Q: A methionine on a helix of the pilus assembly protein CpaE, from Micrococcales, meets two phenylalanines of a nanobody binder.

The target sequence is: MISWDLALALREAGVRWHPASGDRFRLLGVGPEGDVFTVSDMTIEPHEFDTGVVLGFNGTTEWALDSVALEDALWHPLESQLRALLGGTFRWLQRFVEDDDHPAYLVEIELAGRKVSFRGHDPADAYGEALLHLVMASSGPDSGREVAT

The starting nanobody is: EVQLVESGGGLVQPGGSLRLSCAASRFSISRFDLYWVRQAPGKGLEWVSEIKQDGSDTKYPDSVKGRFTISRDNAKNTLYLQMNSLRPEDTAVYYCAARLAGRVTDDPLDFDYRGQGTLVTVSS

Backbone model:
């Protein structure tokens, strides 16, 4: 699963979350040691009362006690979601073994004809580092590449 | 938008000291490995110092080891280079540079961002 720090960096760089069933998140107020939650399908039914219509969540009308504000949730995108956000820039993922049989992953993307690679111990972190670079390159006035010599 | 701006350069006598600063704007340095590189008159870029994202690992070439100290302050979004025992061969334009910590490259001078530079002149 993508690390807390990288998920937070993606959010700070402007990656927006549009929640869907199966998505994972943590609560910002709890921090990186908090539980991971999964968005689930909910049955939402209108219930009519004398004071108006209230939406019930899985059979309850106390949804205000069971809800979380979107701004208080930190999305932890899945590997497939990260790859989809890379879109046409994505080239490949490679798994290899580093020191002491520790697996590592390398993601390559291509930007304006230049190939750039990113490493992580989890595939989601390698994809996430690549996405962070892509998003930051898109927000600057220049690609930021510097030529030596 | 995204900028690295060096300051603190100037004229100094041999054996003197200078402290360079590099302020980052419109991005956080916290996810970056940071570097100082320099270009002496008529020469190519030379790597001068590296500090890892977490600040725990610093590296220097033999030409400056023991005289230069790199440091970072993520809360102030600033990189520093303390230069002591300066020599005439240290005369150069000094640039700060940044590369995302997760990025892999075979080119030690392949940076995501580089500043405009500050001139250091060491002259008797």

How does it sit on the target?

A: Every structure and binding outcome here is computed, not measured. Numbering runs sequentially along each chain, without an antibody scheme. In CDR1, F27 and F32 rest on that methionine, target M136, while R31 forms a salt bridge with target E129. CDR3 pairs its backbone with a target strand at S117 and R119.

Q: Is the F32A mutant expected to keep, gain or lose binding?

A: It is likely to lose binding. F32 lies against target M136, and with alanine the nanobody cannot be placed reliably. The ring probably helps seat CDR1 on the helix.

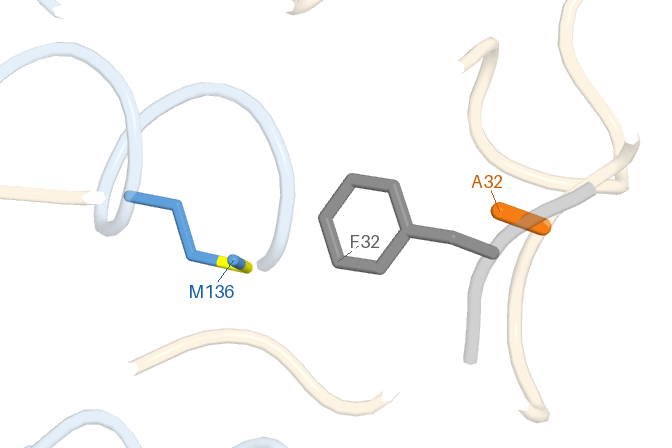
F32A beside target M136, with the old side chain gray, the new one orange and target residues blue. Dashes in these pictures mark polar contacts in a single prediction; the description keeps to bonds found in a majority of the models.

Q: Would L100S/F111Y be a gain or a loss?

A: A large predicted gain, and this becomes the parent sequence on which further mutants are built. In CDR3, L100 packs against target L132 and H133, whereas serine hydrogen-bonds to target E129. F111 only grazes target E146, and tyrosine finds no lasting partner. A small polar residue may suit the approach to the glutamate, but neither mutation can be credited alone.

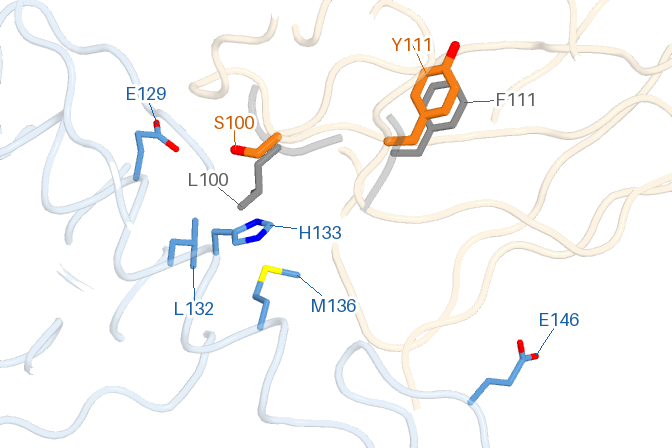
L100S/F111Y with target E129, L132, H133, M136 and E146.

Q: Does G102K make the association less stable?

A: No, it is predicted to become far more stable, and G102K joins the parent sequence. This CDR3 position keeps its backbone hydrogen bond with target R119 and now also packs against target E129. Binder R103 gains a hydrogen bond to the backbone of target S117, although binder S100 loses its bond to E129. Replacing flexible glycine may steady the loop while adding contact.

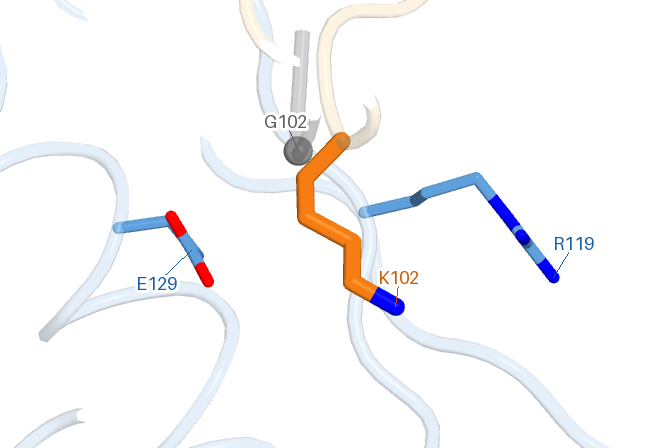
G102K with target R119 and E129.

Q: Does K102H/D112W bind less or more avidly than the parent sequence?

A: Far less avidly, by prediction. Histidine retains the contacts of lysine and adds a hydrogen bond to target E129. In CDR3, D112 lies against target H133, but tryptophan leans on target M136, and the nanobody shifts. Its bulk may disturb the fit, though the histidine could also contribute.

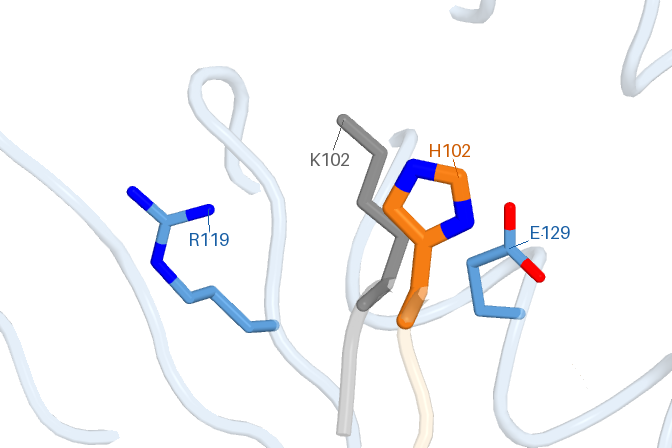
K102H with target R119 and E129.

Q: Is binding lower or higher after R31S/Y113W?

A: Predicted binding is lower. Serine gives up the R31 salt bridge to target E129 and its packing on target A9 and L132. At the end of CDR3, Y113 touches target M136, while tryptophan also reaches target H133 and A137. The nanobody moves, and the broader aromatic contact apparently fails to compensate.

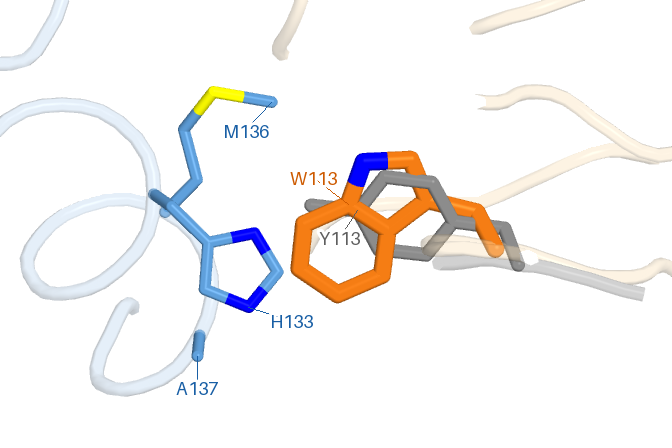
Y113W with target H133, M136 and A137.

Q: Should Y111R keep, gain or lose binding?

A: It is expected to lose a great deal. In the current parent sequence, the Y111 backbone hydrogen-bonds to target R114. Arginine hardly reaches that residue, and binder R103 loses its bond to target S117. Extra positive charge near a target arginine may unsettle the loop.

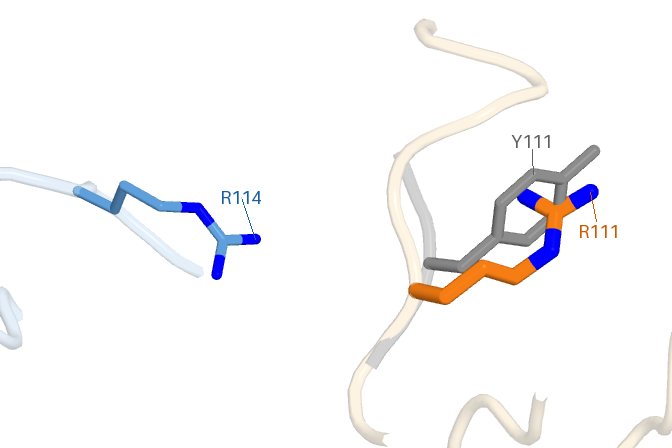
Y111R with target R114.

Q: Would R103Q be a gain or a loss?

A: A large predicted loss. R103 in CDR3 lies across target V116 and F118 and bonds to the backbone of target S117. Glutamine keeps only the F118 contact. Arginine's reach and hydrogen bonding seem to outweigh its closeness to the like charge of target R114.

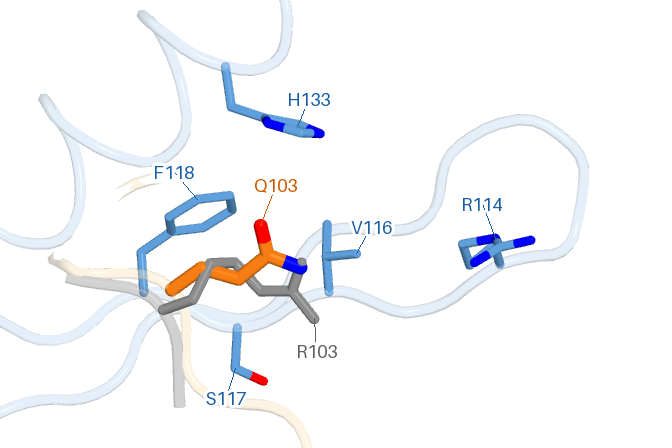
R103Q with target R114, V116, S117 and F118.

Q: Does K102R/R103F make the association less stable?

A: Yes, far less stable in the prediction. K102 and R103 normally hold the target strand at R119 and S117, but this mutant has no dependable placement, so its contacts cannot explain the result. Phenylalanine's lack of a side-chain hydrogen-bond donor is one possible factor.

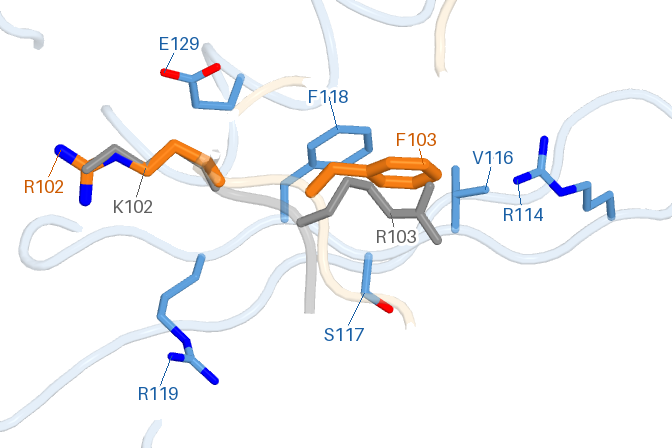
K102R/R103F with target V116, S117, F118, R119 and E129.

Q: Does K102R/D110Q bind less or more avidly than the parent sequence?

A: It is modelled to bind far less avidly. Arginine preserves the contacts of K102 but brings its charge close to target R119. In CDR3, glutamine gives up the salt bridge from D110 to target R114, and binder R103 also loses its bond to target S117. Added repulsion and lost attraction may both matter.

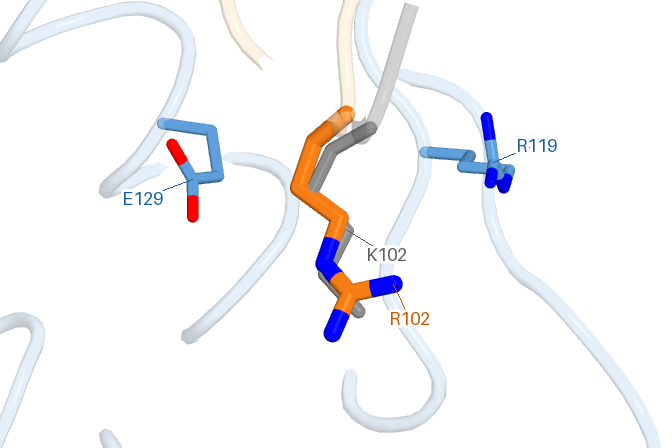
K102R with target R119 and E129.

Q: Is binding lower or higher after R26H?

A: Neither, as predicted binding is essentially the same. Neither side chain at this CDR1 position holds a contact with the target, which probably explains the tolerance. The backbones of binder A101 and R103 gain bonds to target R119 without evident benefit, and the parent sequence keeps R26.

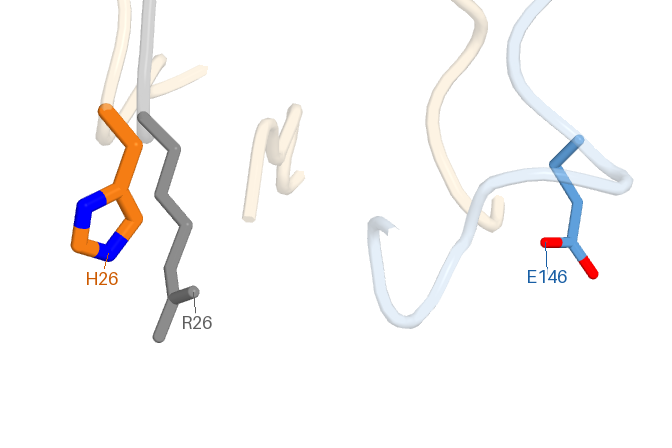
R26H with target E146.

Q: Is R103E expected to keep, gain or lose binding?

A: It is likely to lose binding. Glutamate turns the like-charge encounter with target R114 into a salt bridge and still covers target V116 and F118, but the bond to the backbone of target S117 disappears. The retained packing and new charge pair may explain why the loss is milder than with glutamine.

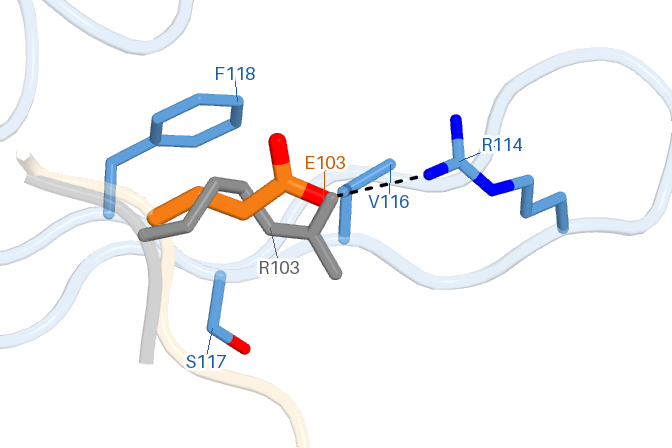
R103E with target R114, V116, S117 and F118.

Q: Would R103G/D110N be a gain or a loss?

A: A large computed loss. Glycine has no side chain to lay across target V116 and F118, and neutral asparagine cannot keep the salt bridge to target R114. Two holds on the same strand go together, so their shares are unknown.

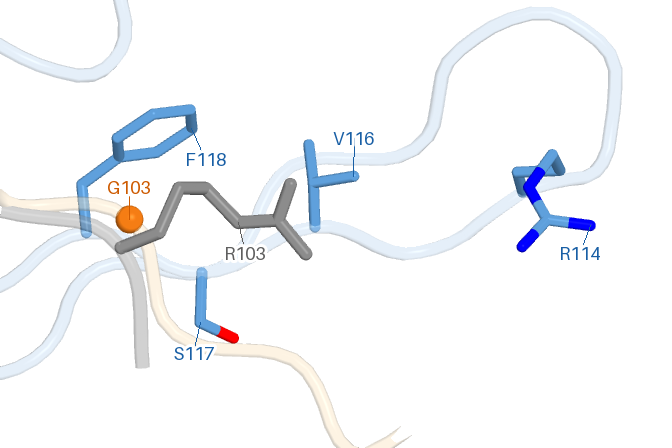
R103G with target R114, V116, S117 and F118.

Q: Does R103K/P108D make the association less stable?

A: Yes, its predicted stability falls sharply. Lysine still covers target V116 and F118 but lacks the bond to target S117, and binder D112 leaves target H133. Position 108 in CDR3 has no regular target contact with either residue, so any cost of removing proline may come through loop shape.

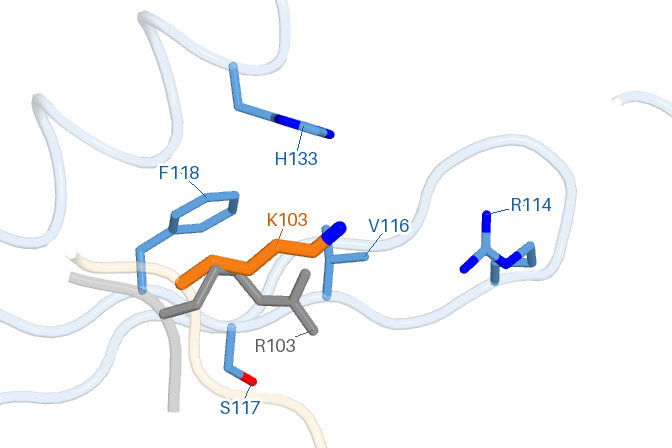
R103K with target R114, V116, S117, F118 and H133.

Q: Does K102A/Y111L bind less or more avidly than the parent sequence?

A: About equally avidly, by prediction, and neither mutation is carried forward. Alanine keeps both the backbone bond with target R119 and the packing on target E129. Leucine merely brushes target R114, losing the bond made by Y111. Unless the two effects cancel, this suggests that the benefit of G102K owes more to replacing glycine than to adding charge.

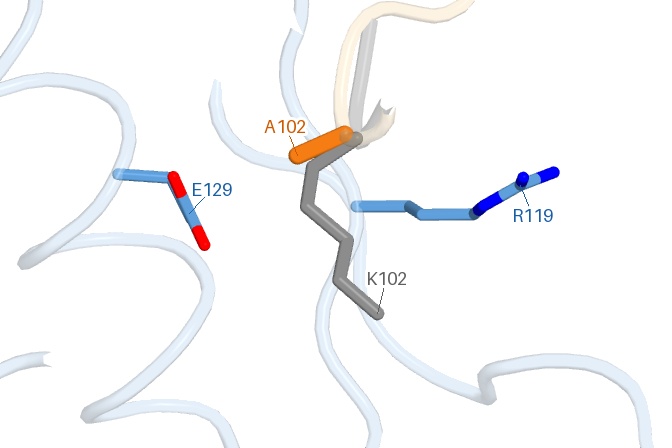
K102A with target R119 and E129.

Q: Is binding lower or higher after D112H/Y113W?

A: Much lower, as modelled. D112 and Y113 rest on target H133 and M136 respectively, while the mutant yields no trustworthy arrangement. Two larger side chains may crowd the helix, but there are no reliable contacts to confirm it.

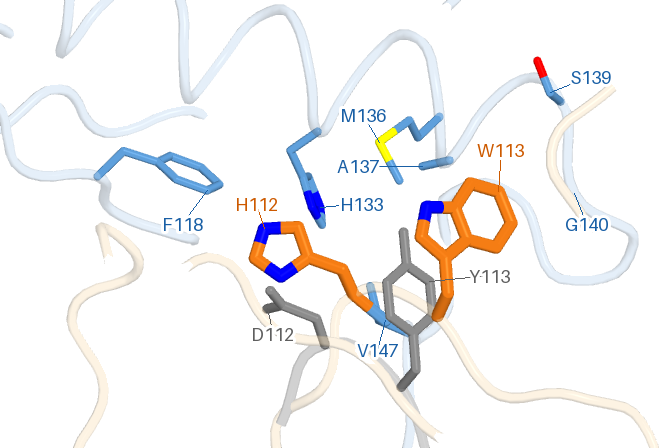
D112H/Y113W with target F118, H133, M136 and A137.

Q: Should S100D/V104A keep, gain or lose binding?

A: It is expected to lose heavily. S100 only skims target F118 and E129, whereas aspartate hydrogen-bonds to target H133. Alanine at 104 keeps the backbone pairing with target S117 but loses valine's packing on target L106 and R119. The nanobody shifts, and its F27 and Y113 both leave target M136, so lost packing on strand and helix is a plausible cause.

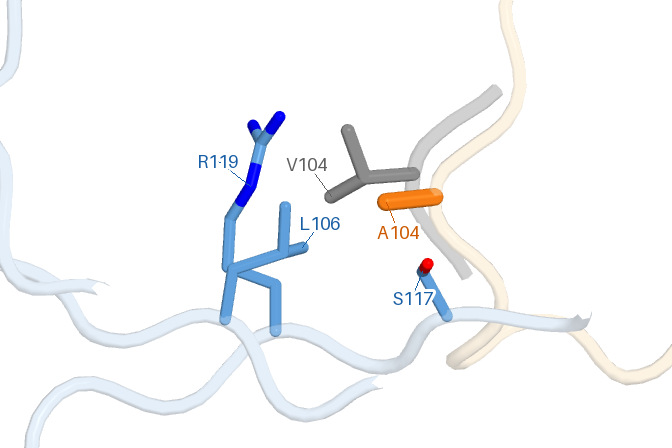
V104A with target L106, S117 and R119.

Q: Would R103E/D110W be a gain or a loss?

A: A large predicted loss. Glutamate again pairs with target R114 and forfeits the bond to target S117. Tryptophan replaces the D110 salt bridge with packing on target R114 and G144. Since R103E alone costs less, D110W appears harmful, at least in this combination.

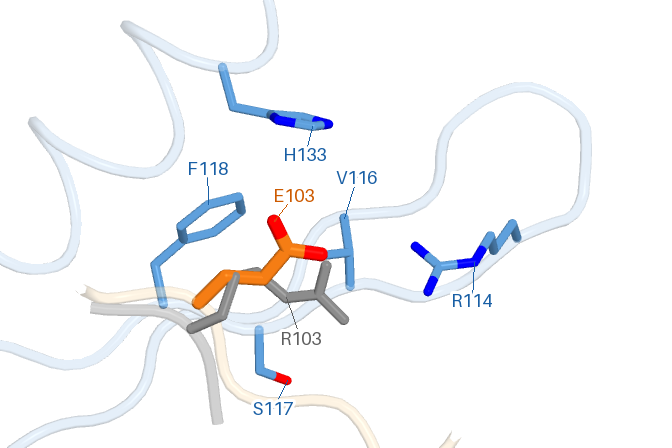
R103E with target R114, V116, S117, F118 and H133.

Q: Does R31I make the association less stable?

A: Yes, it is predicted to be far less stable. Isoleucine keeps contact with target L132 and trades target A9 for D5, but cannot form the salt bridge to target E129. Hydrophobic packing seems a poor substitute for that charge pair.

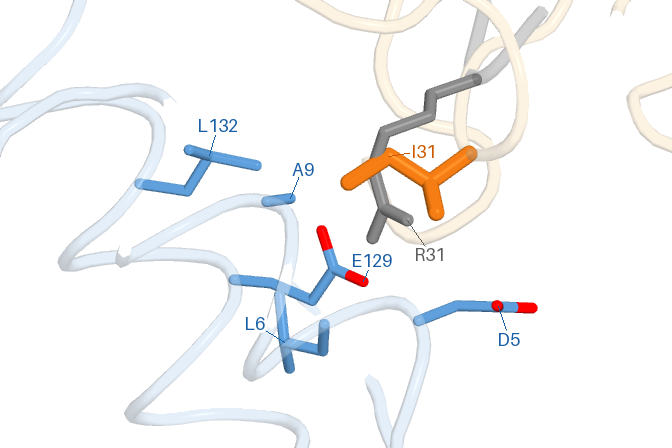
R31I with target D5, A9, E129 and L132.

Q: Which design comes out best overall?

A: L100S/G102K/F111Y, which has a confidently modelled interface and is predicted to bind far better than the starting nanobody.

Its sequence is: EVQLVESGGGLVQPGGSLRLSCAASRFSISRFDLYWVRQAPGKGLEWVSEIKQDGSDTKYPDSVKGRFTISRDNAKNTLYLQMNSLRPEDTAVYYCAARSAKRVTDDPLDYDYRGQGTLVTVSS

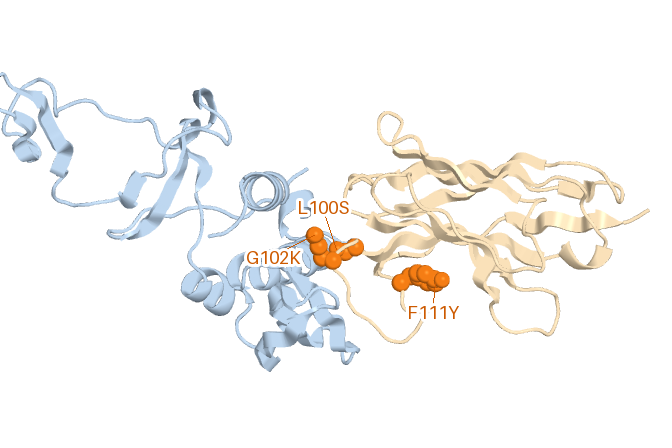
The whole final complex, with the target pale blue, the binder pale orange and the side chains of L100S/G102K/F111Y as orange spheres.

Q: What does this target want from a binder?

A: Along the target strand, the predictions favor backbone pairing through binder positions 102 and 104. Position 102 prefers lysine to glycine, and alanine may suffice. Arginine is favored at 103, where it combines packing with a hydrogen bond to target S117. V104 supplies hydrophobic contact and D110 a negative charge for target R114, although the evidence for both comes from paired mutations.

On the helical side, the predictions favor binder R31 opposite target E129 and aromatic rings around target M136, with the clearest support for F32. Binder S100 and Y111 are favored as a pair. The changes to avoid are replacing R31 or R103, trimming F32 to alanine and putting arginine at 111. Bulky rings at 112 and 113 also look unfavorable in the combinations seen, even where they add contacts.